The target is the probable chemoreceptor glutamine deamidase CheD from Desulfovibrionaceae.

Target sequence: MKTIGPHMAKVFLQTGDCFIGVQPTLVTTVLGSCLAVTIHSPKMGIGAICHAFLPDSSTSRHQGPEPQICRFVDTALQNMLETMDKIGVPRRELCIKMFGGGQGVAVNNMEPSGSYNIGRRNIEMAKKLLKFARLDIQAQDVGGSQGRKLLFNTQTGEVWVKKLNKAQLAAVGDGRSRGSKF

Starting nanobody, numbered sequentially along the chain: QVQLVESGGGLAQAGGSLRLSCAASGRTLRNYIMAWFRQPPGKEREFVAAGSGGFENVYYADSVKGRFTISRDNAKNTVYLQMNSLKPEDTAVYYCAAIENLLRSGSPIDFYWGQGTQVTVSS

Co-folded model of the target and the binder:
Amino acid sequence: MKTIGPHMAKVFLQTGDCFIGVQPTLVTTVLGSCLAVTIHSPKMGIGAICHAFLPDSSTSRHQGPEPQICRFVDTALQNMLETMDKIGVPRRELCIKMFGGGQGVAVNNMEPSGSYNIGRRNIEMAKKLLKFARLDIQAQDVGGSQGRKLLFNTQTGEVWVKKLNKAQLAAVGDGRSRGSKF
Amino acid sequence: QVQLVESGGGLAQAGGSLRLSCAASGRTLRNYIMAWFRQPPGKEREFVAAGSGGFENVYYADSVKGRFTISRDNAKNTVYLQMNSLKPEDTAVYYCAAIENLLRSGSPIDFYWGQGTQVTVSS
């Protein structure tokens, strides 16, 4: 694991965000039933990440076509892969990892309560799309009943995961566990 | 929005040099990935070179590595592609592109493209 330097940009990724790190960036996010997929080009030192909340944009009753691309696993993943295509990174060179999808886990009041299926459905959608695209998952830490705090280094592609219990998740949702210093 | 205008294309001899410029208006280039792509005759658009953020990291396609250099001038809000040791296979329309780094809910990641500049390399 590379040491994070004093000049590395830092981003907190919120629910429904996608991010592409052109310059070396440490991305932090906290997952309950949401899914993060990381996409990294080792050759270019560029990485992208989504924090998707729902699996499938076609089942949403939201008005307007594609109003919130990174809220859904399917559209977020497609957008990130297409962005890498446009940059010119061959898909065979991408390193893909996925994290989250906890069952019955809420990070804060912003995630739907009471749905035990969302985490699993997020995982299944990502696996389906990556298989269809003939892309392997290099590493994953998904499912279970605990939340996760992720640190993603867009330059190296390394991801660090800390499992969170209910008290730690409540503190994040309450704002008290803020201030990761990187 | 960013508006990009390429210039500097033209006819060159094999072994020669050209410098392409990509002038940006509307916004500064500081927060964008800046890239050059090219479309050879009858082929798909392909990646040439890219510079991240402050150009701490620059990247080249294998076919141009060692011959082409991407750089920028922040005062002029302009990105350059210095092309040395040109080959006939470098003949293409060259496009400049800018990419926004962060996508918030409700907005797609998008490229801002220039209109392209023709480079023709004769043998």
């Amino acid at each position: 694991m590379k040491t994070i330097g004093p000049h590395m940009a830092k981003v907190f990724l919120q629910t429904g965000d996608c991010f592409i790190g052109v310059q070396p960036t440490l991305v932090t996010t906290v997952l309950g039933s949401c899914l993060a997929v990381t996409i990294h080009s080792p050759k270019m030192g560029i990485g992208a990440i989504c924090h998707a909340f729902l699996p499938d944009s076609s089942t949403s009753r939201h008005q307007g076509p594609e109003p919130q691309i990174c809220r859904f696993v399917d559209t977020a993943l497609q957008n990130m892969l297409e962005t890498m295509d446009k940059i010119g990174v061959p898909r065979r060179e991408l390193c893909i990892k996925m994290f989250g999808g906890g069952q019955g886990v809420a990070v804060n009041n912003m995630e739907p309560s009471g749905s035990y299926n969302i985490g699993r459905r997020n995982i299944e959608m990502a696996k389906k799309l990556l298989k269809f695209a003939r892309l392997d998952i290099q590493a994953q830490d998904v499912g279970g009943s605990q939340g996760r705090k992720l640190l993603f280094n867009t330059q190296t592609g390394e991801v660090w995961v800390k499992k969170l219990n209910k008290a730690q998740l409540a503190a994040v949702g309450d704002g008290r566990s803020r201030g990761s210093k990187f | 929005q960013v508006q990009l205008v390429e210039s500097g294309g033209g006819l060159a001899q094999a072994g020669g040099s050209l410098r392409l410029s990509c002038a940006a208006s509307g916004r500064t280039l500081r927060n964008y990935i800046m890239a050059w792509f090219r479309q050879p005759p009858g082929k798909e658009r392909e990646f040439v070179a890219a510079g991240s953020g402050g150009f701490e990291n620059v990247y080249y396609a294998d076919s141009v590595k060692g011959r082409f250099t991407i750089s920028r001038d922040n005062a002029k809000n302009t990105v350059y592609l210095q092309m040395n040791s040109l080959k006939p296979e470098d003949t293409a329309v060259y496009y400049c592109a800018a990419i926004e780094n962060l996508l918030r809910s409700g907005s797609p990641i998008d490229f801002y493209w220039g209109q392209g500049t023709q480079v023709t390399v004769s043998s």

All structures and binding outcomes here are computed predictions rather than measurements.

Step 1 makes the swaps Y59D, I109M and F111Y in the nanobody. Y59 in CDR2 rests against target K43 and M44, while in CDR3, I109 meets target N79 and T83, and F111 covers target K86 and I87. The variant is inferior by the score, so the starting design remains the incumbent. No reliable pose emerges. Trading an aromatic ring for a short carboxylate may cost packing, but the swaps cannot be separated.

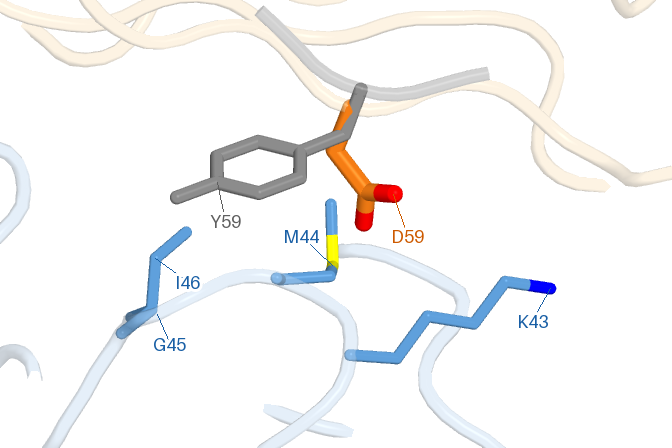
Y59D overlaid on the earlier pose near target K43 and M44, with the old side chain gray, the new one orange and target residues blue. In every panel, a dashed line is a polar contact in that particular model; a bond that most other predictions lack is treated as absent in the text.

Step 2 tries S105M in CDR3, where the serine hydrogen-bonds to the backbone of target G16. Predicted binding is about the same, and the incumbent stays. M105 lies against target Q68 and the pose shifts: binder Y59 reaches target P24, while framework F37 and F47 lose contacts along target K86 to G88. The gains and losses seem to cancel.

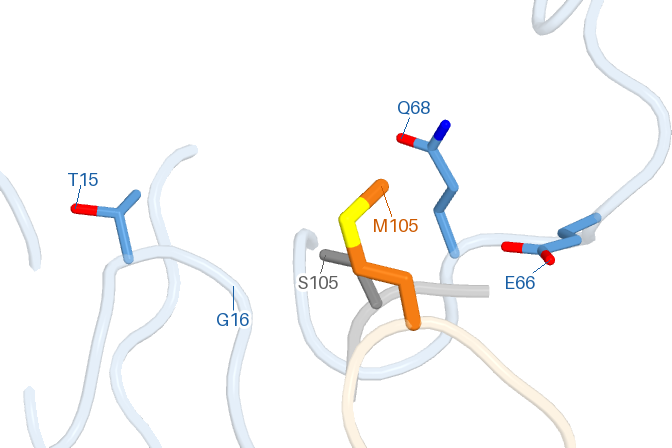
S105M beside target T15, G16, E66 and Q68.

Step 3 combines S52D and Y59D in CDR2 with N101W in CDR3. S52 grazes target V22, Y59 leans on target K43 and M44, and N101 touches V22 while pairing its backbone with target I20. A weaker binder is expected, and the swaps are dropped. The complex cannot be modelled with confidence, leaving both the added charges and the bulky indole as possible causes.

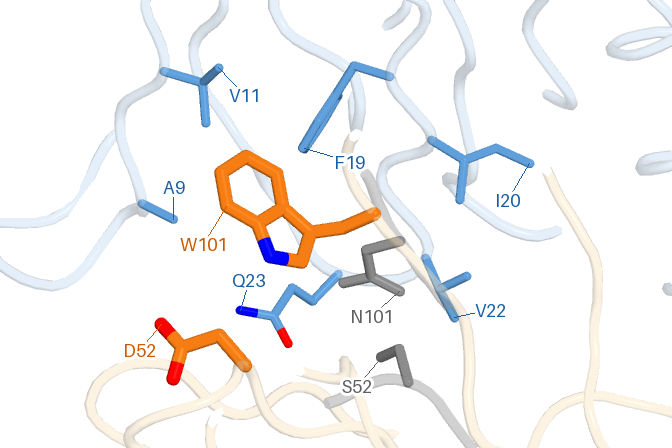
N101W and S52D with target F19, I20, V22 and Q23.

Step 4 makes the single CDR3 swap R104W. The arginine lies against target D17 and forms a salt bridge with it. By the score this design is far superior, and it becomes the incumbent. W104 nestles among target C18, F19, I20, C70 and M80, pairs its backbone with C18 and hydrogen-bonds to target N79. Elsewhere, binder N31 and N57 gain hydrogen bonds to target Q23 and the K43 backbone, respectively. Burying a large ring in this mostly nonpolar patch probably repays much more than an exposed salt bridge, and the indole NH offers a donor for a polar neighbor.

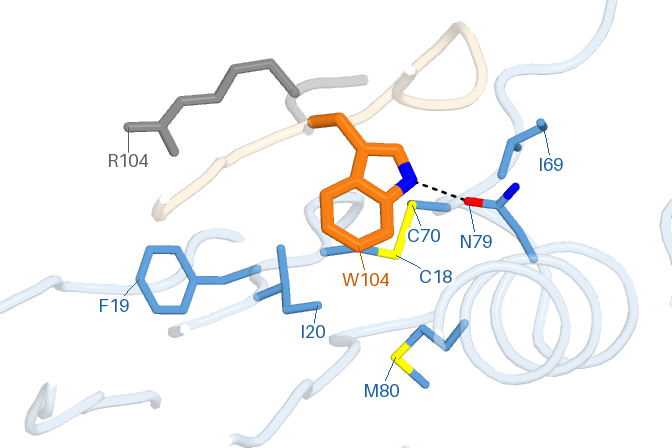
R104W among target C18, F19, I20, C70, N79 and M80.

Step 5 introduces V58W, Y59S and G106S. In CDR2, the V58 backbone bonds to target K43, and Y59 now spans target K43, M44, G88, V89 and P90, with a hydrogen bond to E93. G106 in CDR3 pairs its backbone with target I69. The result is expected to be a much weaker binder and is set aside. Neither W58 nor S59 keeps a lasting contact, and S106 only skims target P67 to I69. Losing the broad tyrosine footprint is a plausible part of the cost.

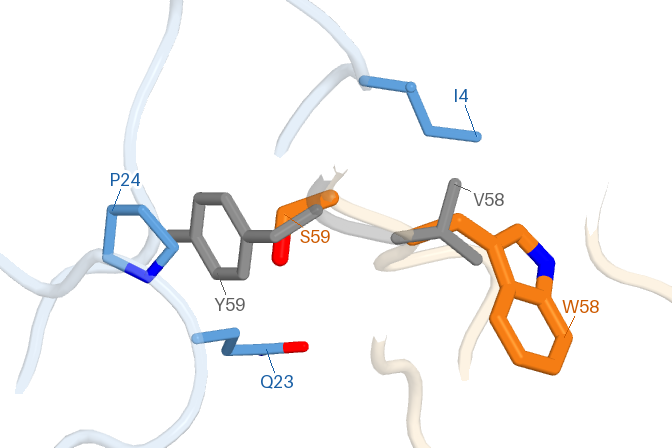
Y59S and V58W, with the old binder overlaid on the new pose, near target I4, Q23 and P24.

Step 6 tests N31D, G51S and Y59A. N31 in CDR1 hydrogen-bonds to target Q23, G51 in CDR2 brushes target M44, and Y59 bridges the target loops around M44 and V89. This combination is inferior to the incumbent by the score. D31 still holds Q23 through a backbone bond, but S51 has no stable partner and A59 hardly reaches M44. Alanine is probably too small to bridge those loops, though the other swaps may contribute.

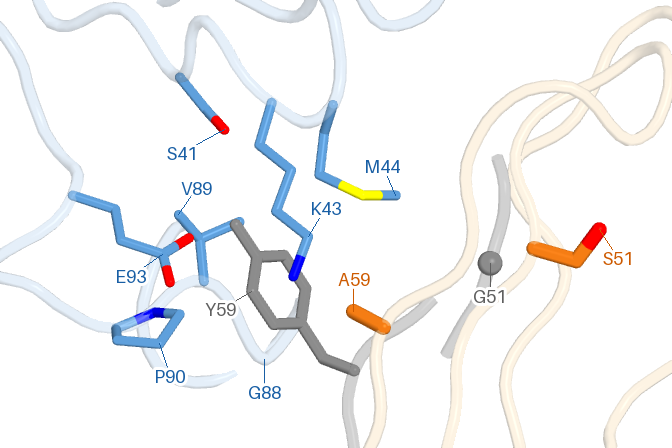
Y59A and G51S with target K43, M44, G88, V89, P90 and E93.

Step 7 changes one CDR3 residue, L103K, where the leucine sits against target D17 and F19. The score is essentially unmoved, and the swap is not kept. K103 contacts target L13 and D17, with no salt bridge seen. Its long aliphatic stem may simply stand in for leucine.

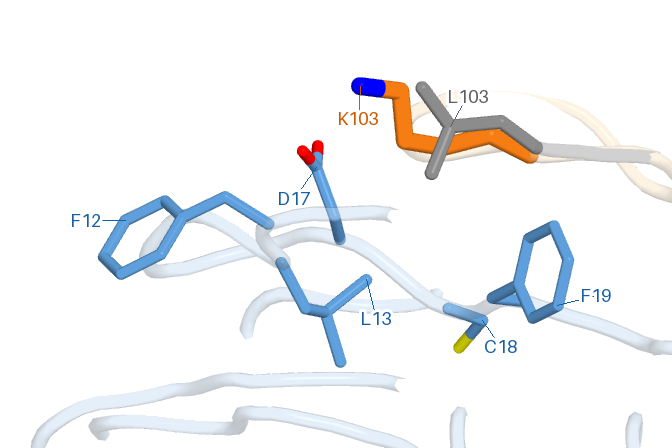
L103K near target L13, D17 and F19.

Step 8 brings together F55R, Y59I and N101S. F55 in CDR2 has no persistent contact, and Y59 still bridges the target loops. N101 touches target F19 and G21 and hydrogen-bonds to T25 and the backbone of V22 and Q23. The variant is expected to be a stronger binder and takes over as incumbent. I59 retains target M44, G88, V89 and P90, S101 keeps F19 and the backbone bonds, and R55 stays free of the target. A branched hydrophobe apparently suffices at 59 without the bond to target E93, but the contacts do not reveal which swap brings the gain.

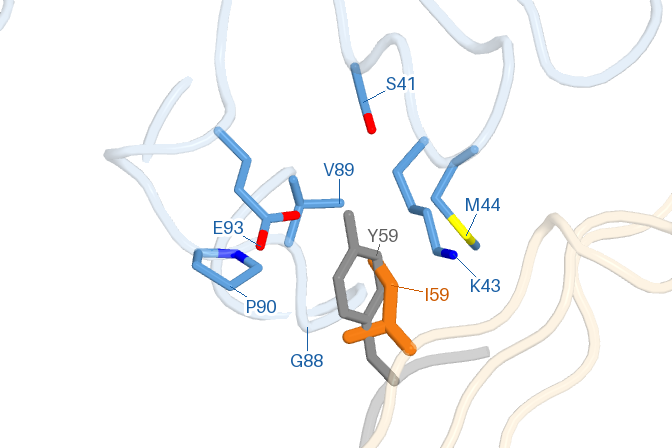
Y59I with target K43, M44, G88, V89, P90 and E93.

Step 9 applies S101H to the serine that touches target F19 and bonds to the backbone of V22 and Q23. Histidine proves inferior by the score, so serine stays. H101 presses against target F19, V22 and T25 and keeps the V22 bond but loses the one to Q23. Binder F111 also slips off target I87. A small polar group likely fits this stretch of backbone better than a ring.

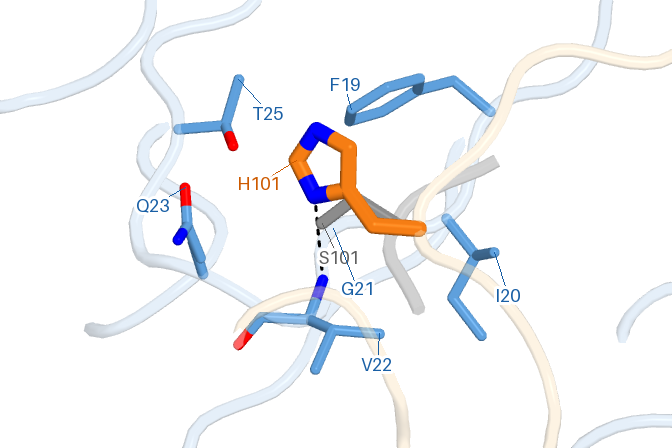
S101H beside target F19, V22, Q23 and T25.

Step 10 makes N57F, I99N and E100R. N57 in CDR2 bonds to the backbone of target K43 and rests on M44. In CDR3, I99 lightly touches target V22, and E100 grazes target I20 and V22. The prediction is for a much weaker binder, and the incumbent holds. Phenylalanine cannot make a side-chain hydrogen bond, which may matter, but without a dependable pose the cause stays open.

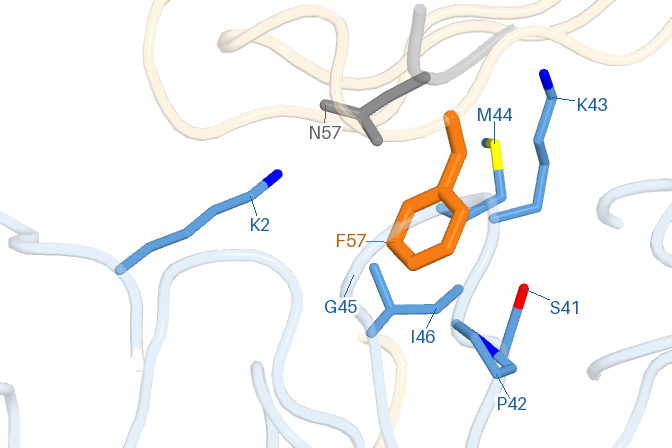
N57F overlaid on the earlier pose near target P42, K43, M44 and G45.

Step 11 joins S52K, L103K and G106Y. S52 contacts target M44 and bonds to its backbone, L103 lies on target D17 and F19, and G106 now only brushes target Q68 and I69. Superior by the score, this design becomes the incumbent. K52 lies along target V22 and M44 and hydrogen-bonds to the backbone of V22, M44 and G45. K103 keeps D17, and Y106 settles on Q68. Since L103K alone was neutral earlier, the gain more likely comes from the other swaps, perhaps from K52 reaching carbonyls that serine cannot.

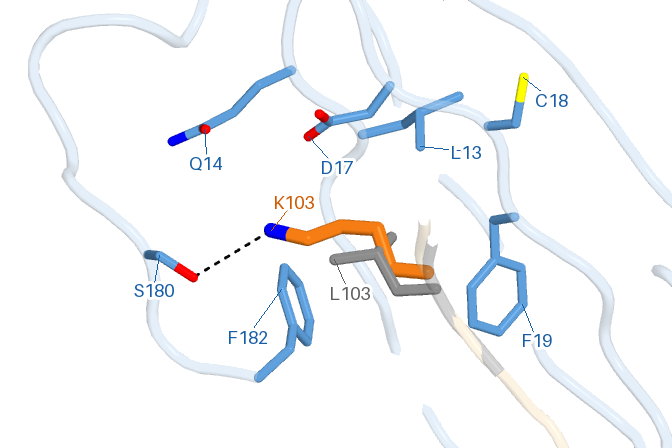
L103K with target L13, Q14, D17 and F19.

Step 12 tries I59F, P108V and F111K. I59 contacts target K43, M44, G88 and V89, P108 in CDR3 sits on target I69, and F111 covers target K86 and I87. The design is far inferior by the score and is discarded. F59 still packs broadly, reaching target P90 and E93, but V108 and K111 make no sustained contact. That points toward the CDR3 swaps, with K111 possibly also repelled by target K86.

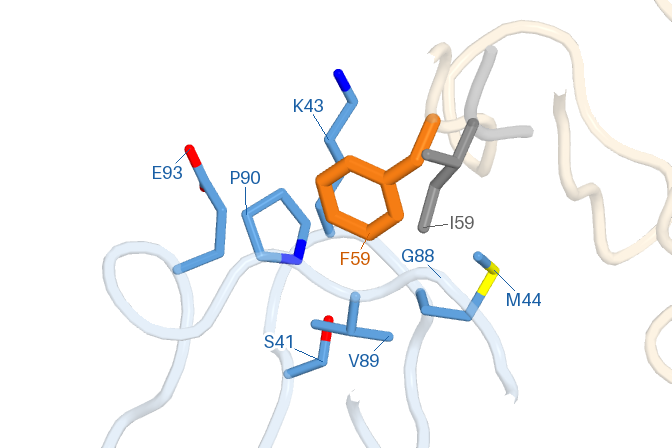
I59F among target K43, M44, V89, P90 and E93.

Step 13 consists of V58L, E100S and L102G. V58 skims target K43 and M44, E100 skims target I20 and V22, and L102 in CDR3 pairs its backbone with I20. Expected binding is practically unchanged, and the incumbent is retained. Each new residue repeats the contacts of the old one. These side chains seem to matter little, as even glycine supplies the backbone bond at 102.

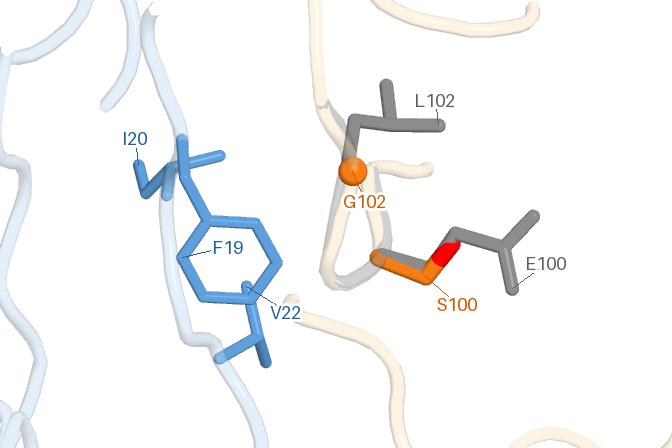
L102G and E100S beside target F19, I20 and V22.

Step 14 introduces I33F, K103F and P108H. I33 in CDR1 fits among target V22, M44, I46 and I87, K103 touches target D17, and P108 rests on target I69. This variant is expected to be a weaker binder and is not adopted. F33 keeps the same partners and F103 finds target V11, F12, L13 and F19, while H108 makes only glancing contacts. Lost proline packing or crowding at 33 may outweigh the new hydrophobic contacts.

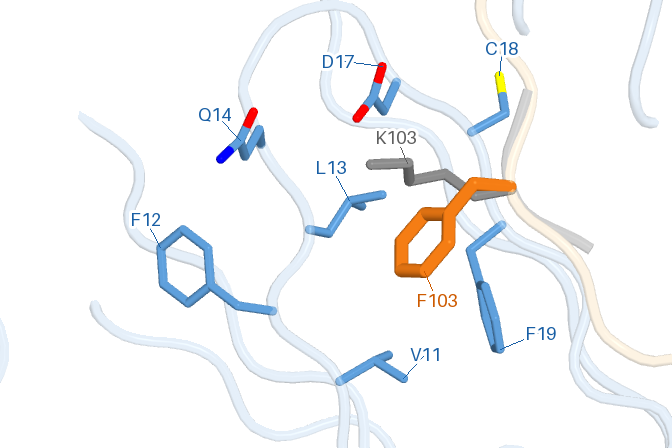
K103F with target V11, F12, L13, D17 and F19.

Step 15 makes I33R alone, replacing the isoleucine that sits among target V22, M44, I46 and I87. By the score the swap is far inferior, and isoleucine remains. R33 bonds to the backbone of V22 and M44 but leaves I87. Binder K52 loses its bond to V22, and binder N31 lets go of target Q23. Burying a charge in this greasy patch is probably costly, and the arginine may compete with K52 for the same backbone.

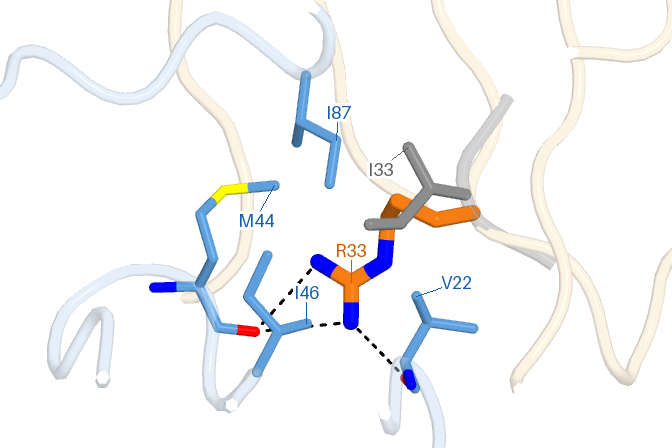
I33R among target V22, M44, I46 and I87.

Step 16 combines I33M, K52Y and Y106V. I33 fills the same nonpolar patch, K52 bonds to the backbone of target V22, M44 and G45, and Y106 leans on target Q68. The incumbent stands, as the variant is expected to be a weaker binder. M33 preserves its neighbors, and V106 keeps Q68 while adding a backbone bond to target I69. Y52 touches target V22 and Q23 but makes none of the lysine's hydrogen bonds, which suggests that their loss contributes.

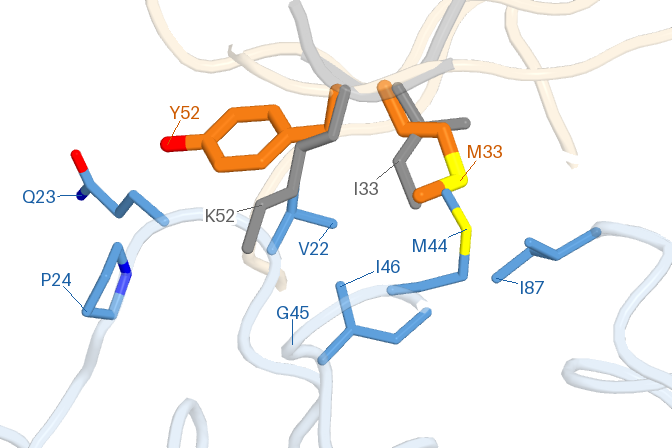
I33M and K52Y with target V22, Q23, M44, G45, I46 and I87.

Step 17 tests S101F, Y106G and F111Y. S101 touches target F19 and bonds to the backbone of V22 and Q23, Y106 contacts target Q68, and F111 lies over target K86 and I87. A far weaker binder is expected, and nothing carries forward. F101 gives up those bonds to lodge between target I20 to V22 and helix residues T83 and I87. G106 scarcely meets the target, and Y111 bonds to the K86 backbone but loses I87. As in step 9, a ring at 101 may disrupt a polar fit, though here it is not isolated.

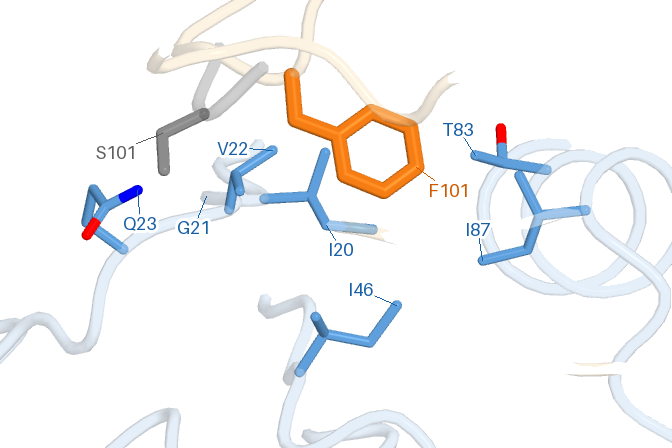
S101F near target I20, G21, V22, Q23, T83 and I87.

Step 18 makes V58P, L102Y and I109F. V58 brushes target K43 and M44, L102 pairs its backbone with target I20, and I109 rests on target T83. The variant comes out inferior by the score and is dropped. Y102 keeps the backbone pairing, and F109 keeps T83 while adding a backbone bond to target K86. Next to P58, however, binder N57 loses its hold on K43 and M44, so proline may be distorting CDR2.

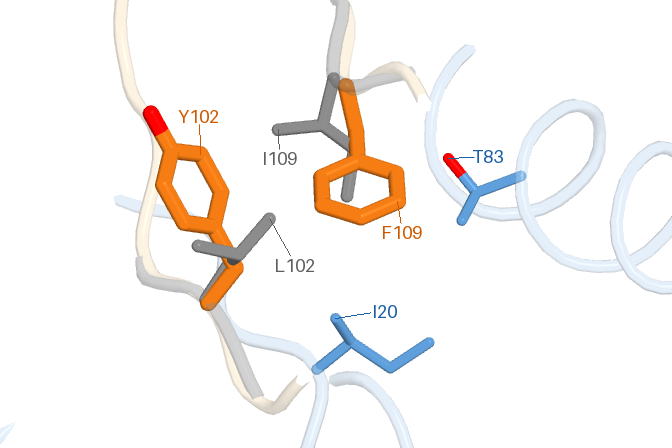
I109F and L102Y with target I20 and T83.

The best design overall is the incumbent from step 11, carrying S52K, F55R, Y59I, N101S, L103K, R104W and G106Y. Its interface is modelled with confidence, and it is expected to be a much stronger binder than the start.

Final sequence: QVQLVESGGGLAQAGGSLRLSCAASGRTLRNYIMAWFRQPPGKEREFVAAGKGGRENVIYADSVKGRFTISRDNAKNTVYLQMNSLKPEDTAVYYCAAIESLKWSYSPIDFYWGQGTQVTVSS

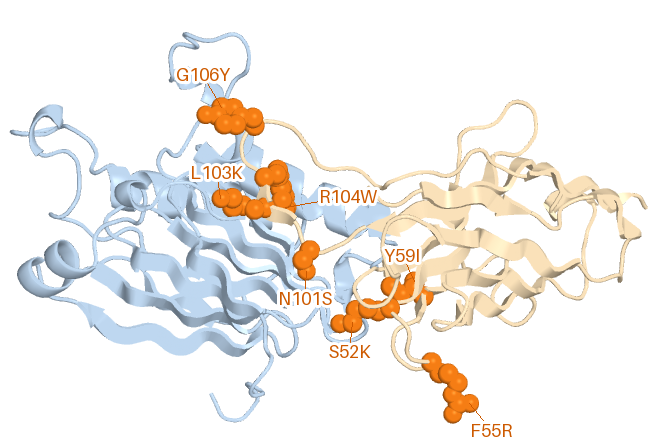
The whole final complex, with the target pale blue, the binder pale orange and side chains that differ from the start as orange spheres.

Against this target, the predictions most clearly favor tryptophan at binder position 104, filling the patch formed by target C18, F19, I20, C70 and M80. Around it, CDR3 pairs its backbone with target C18, I20, I69 and C70. They also favor isoleucine at 33 for the target V22, M44, I46 and I87 cluster, and a small polar residue at 101 for the backbone of target V22 and Q23.

Combined swaps give less direct support for lysine at 52 and asparagine at 57 bonding to the target backbone, a sizeable hydrophobe at 59, and keeping P108, I109 and F111 against target I69, T83, K86 and I87. Binder positions 100, 102, 103 and 105 each tolerate at least one quite different side chain. The predictions disfavor arginine at 33 and rings at 101 and, less certainly, small or acidic residues at 59, proline at 58 and a charge at 111.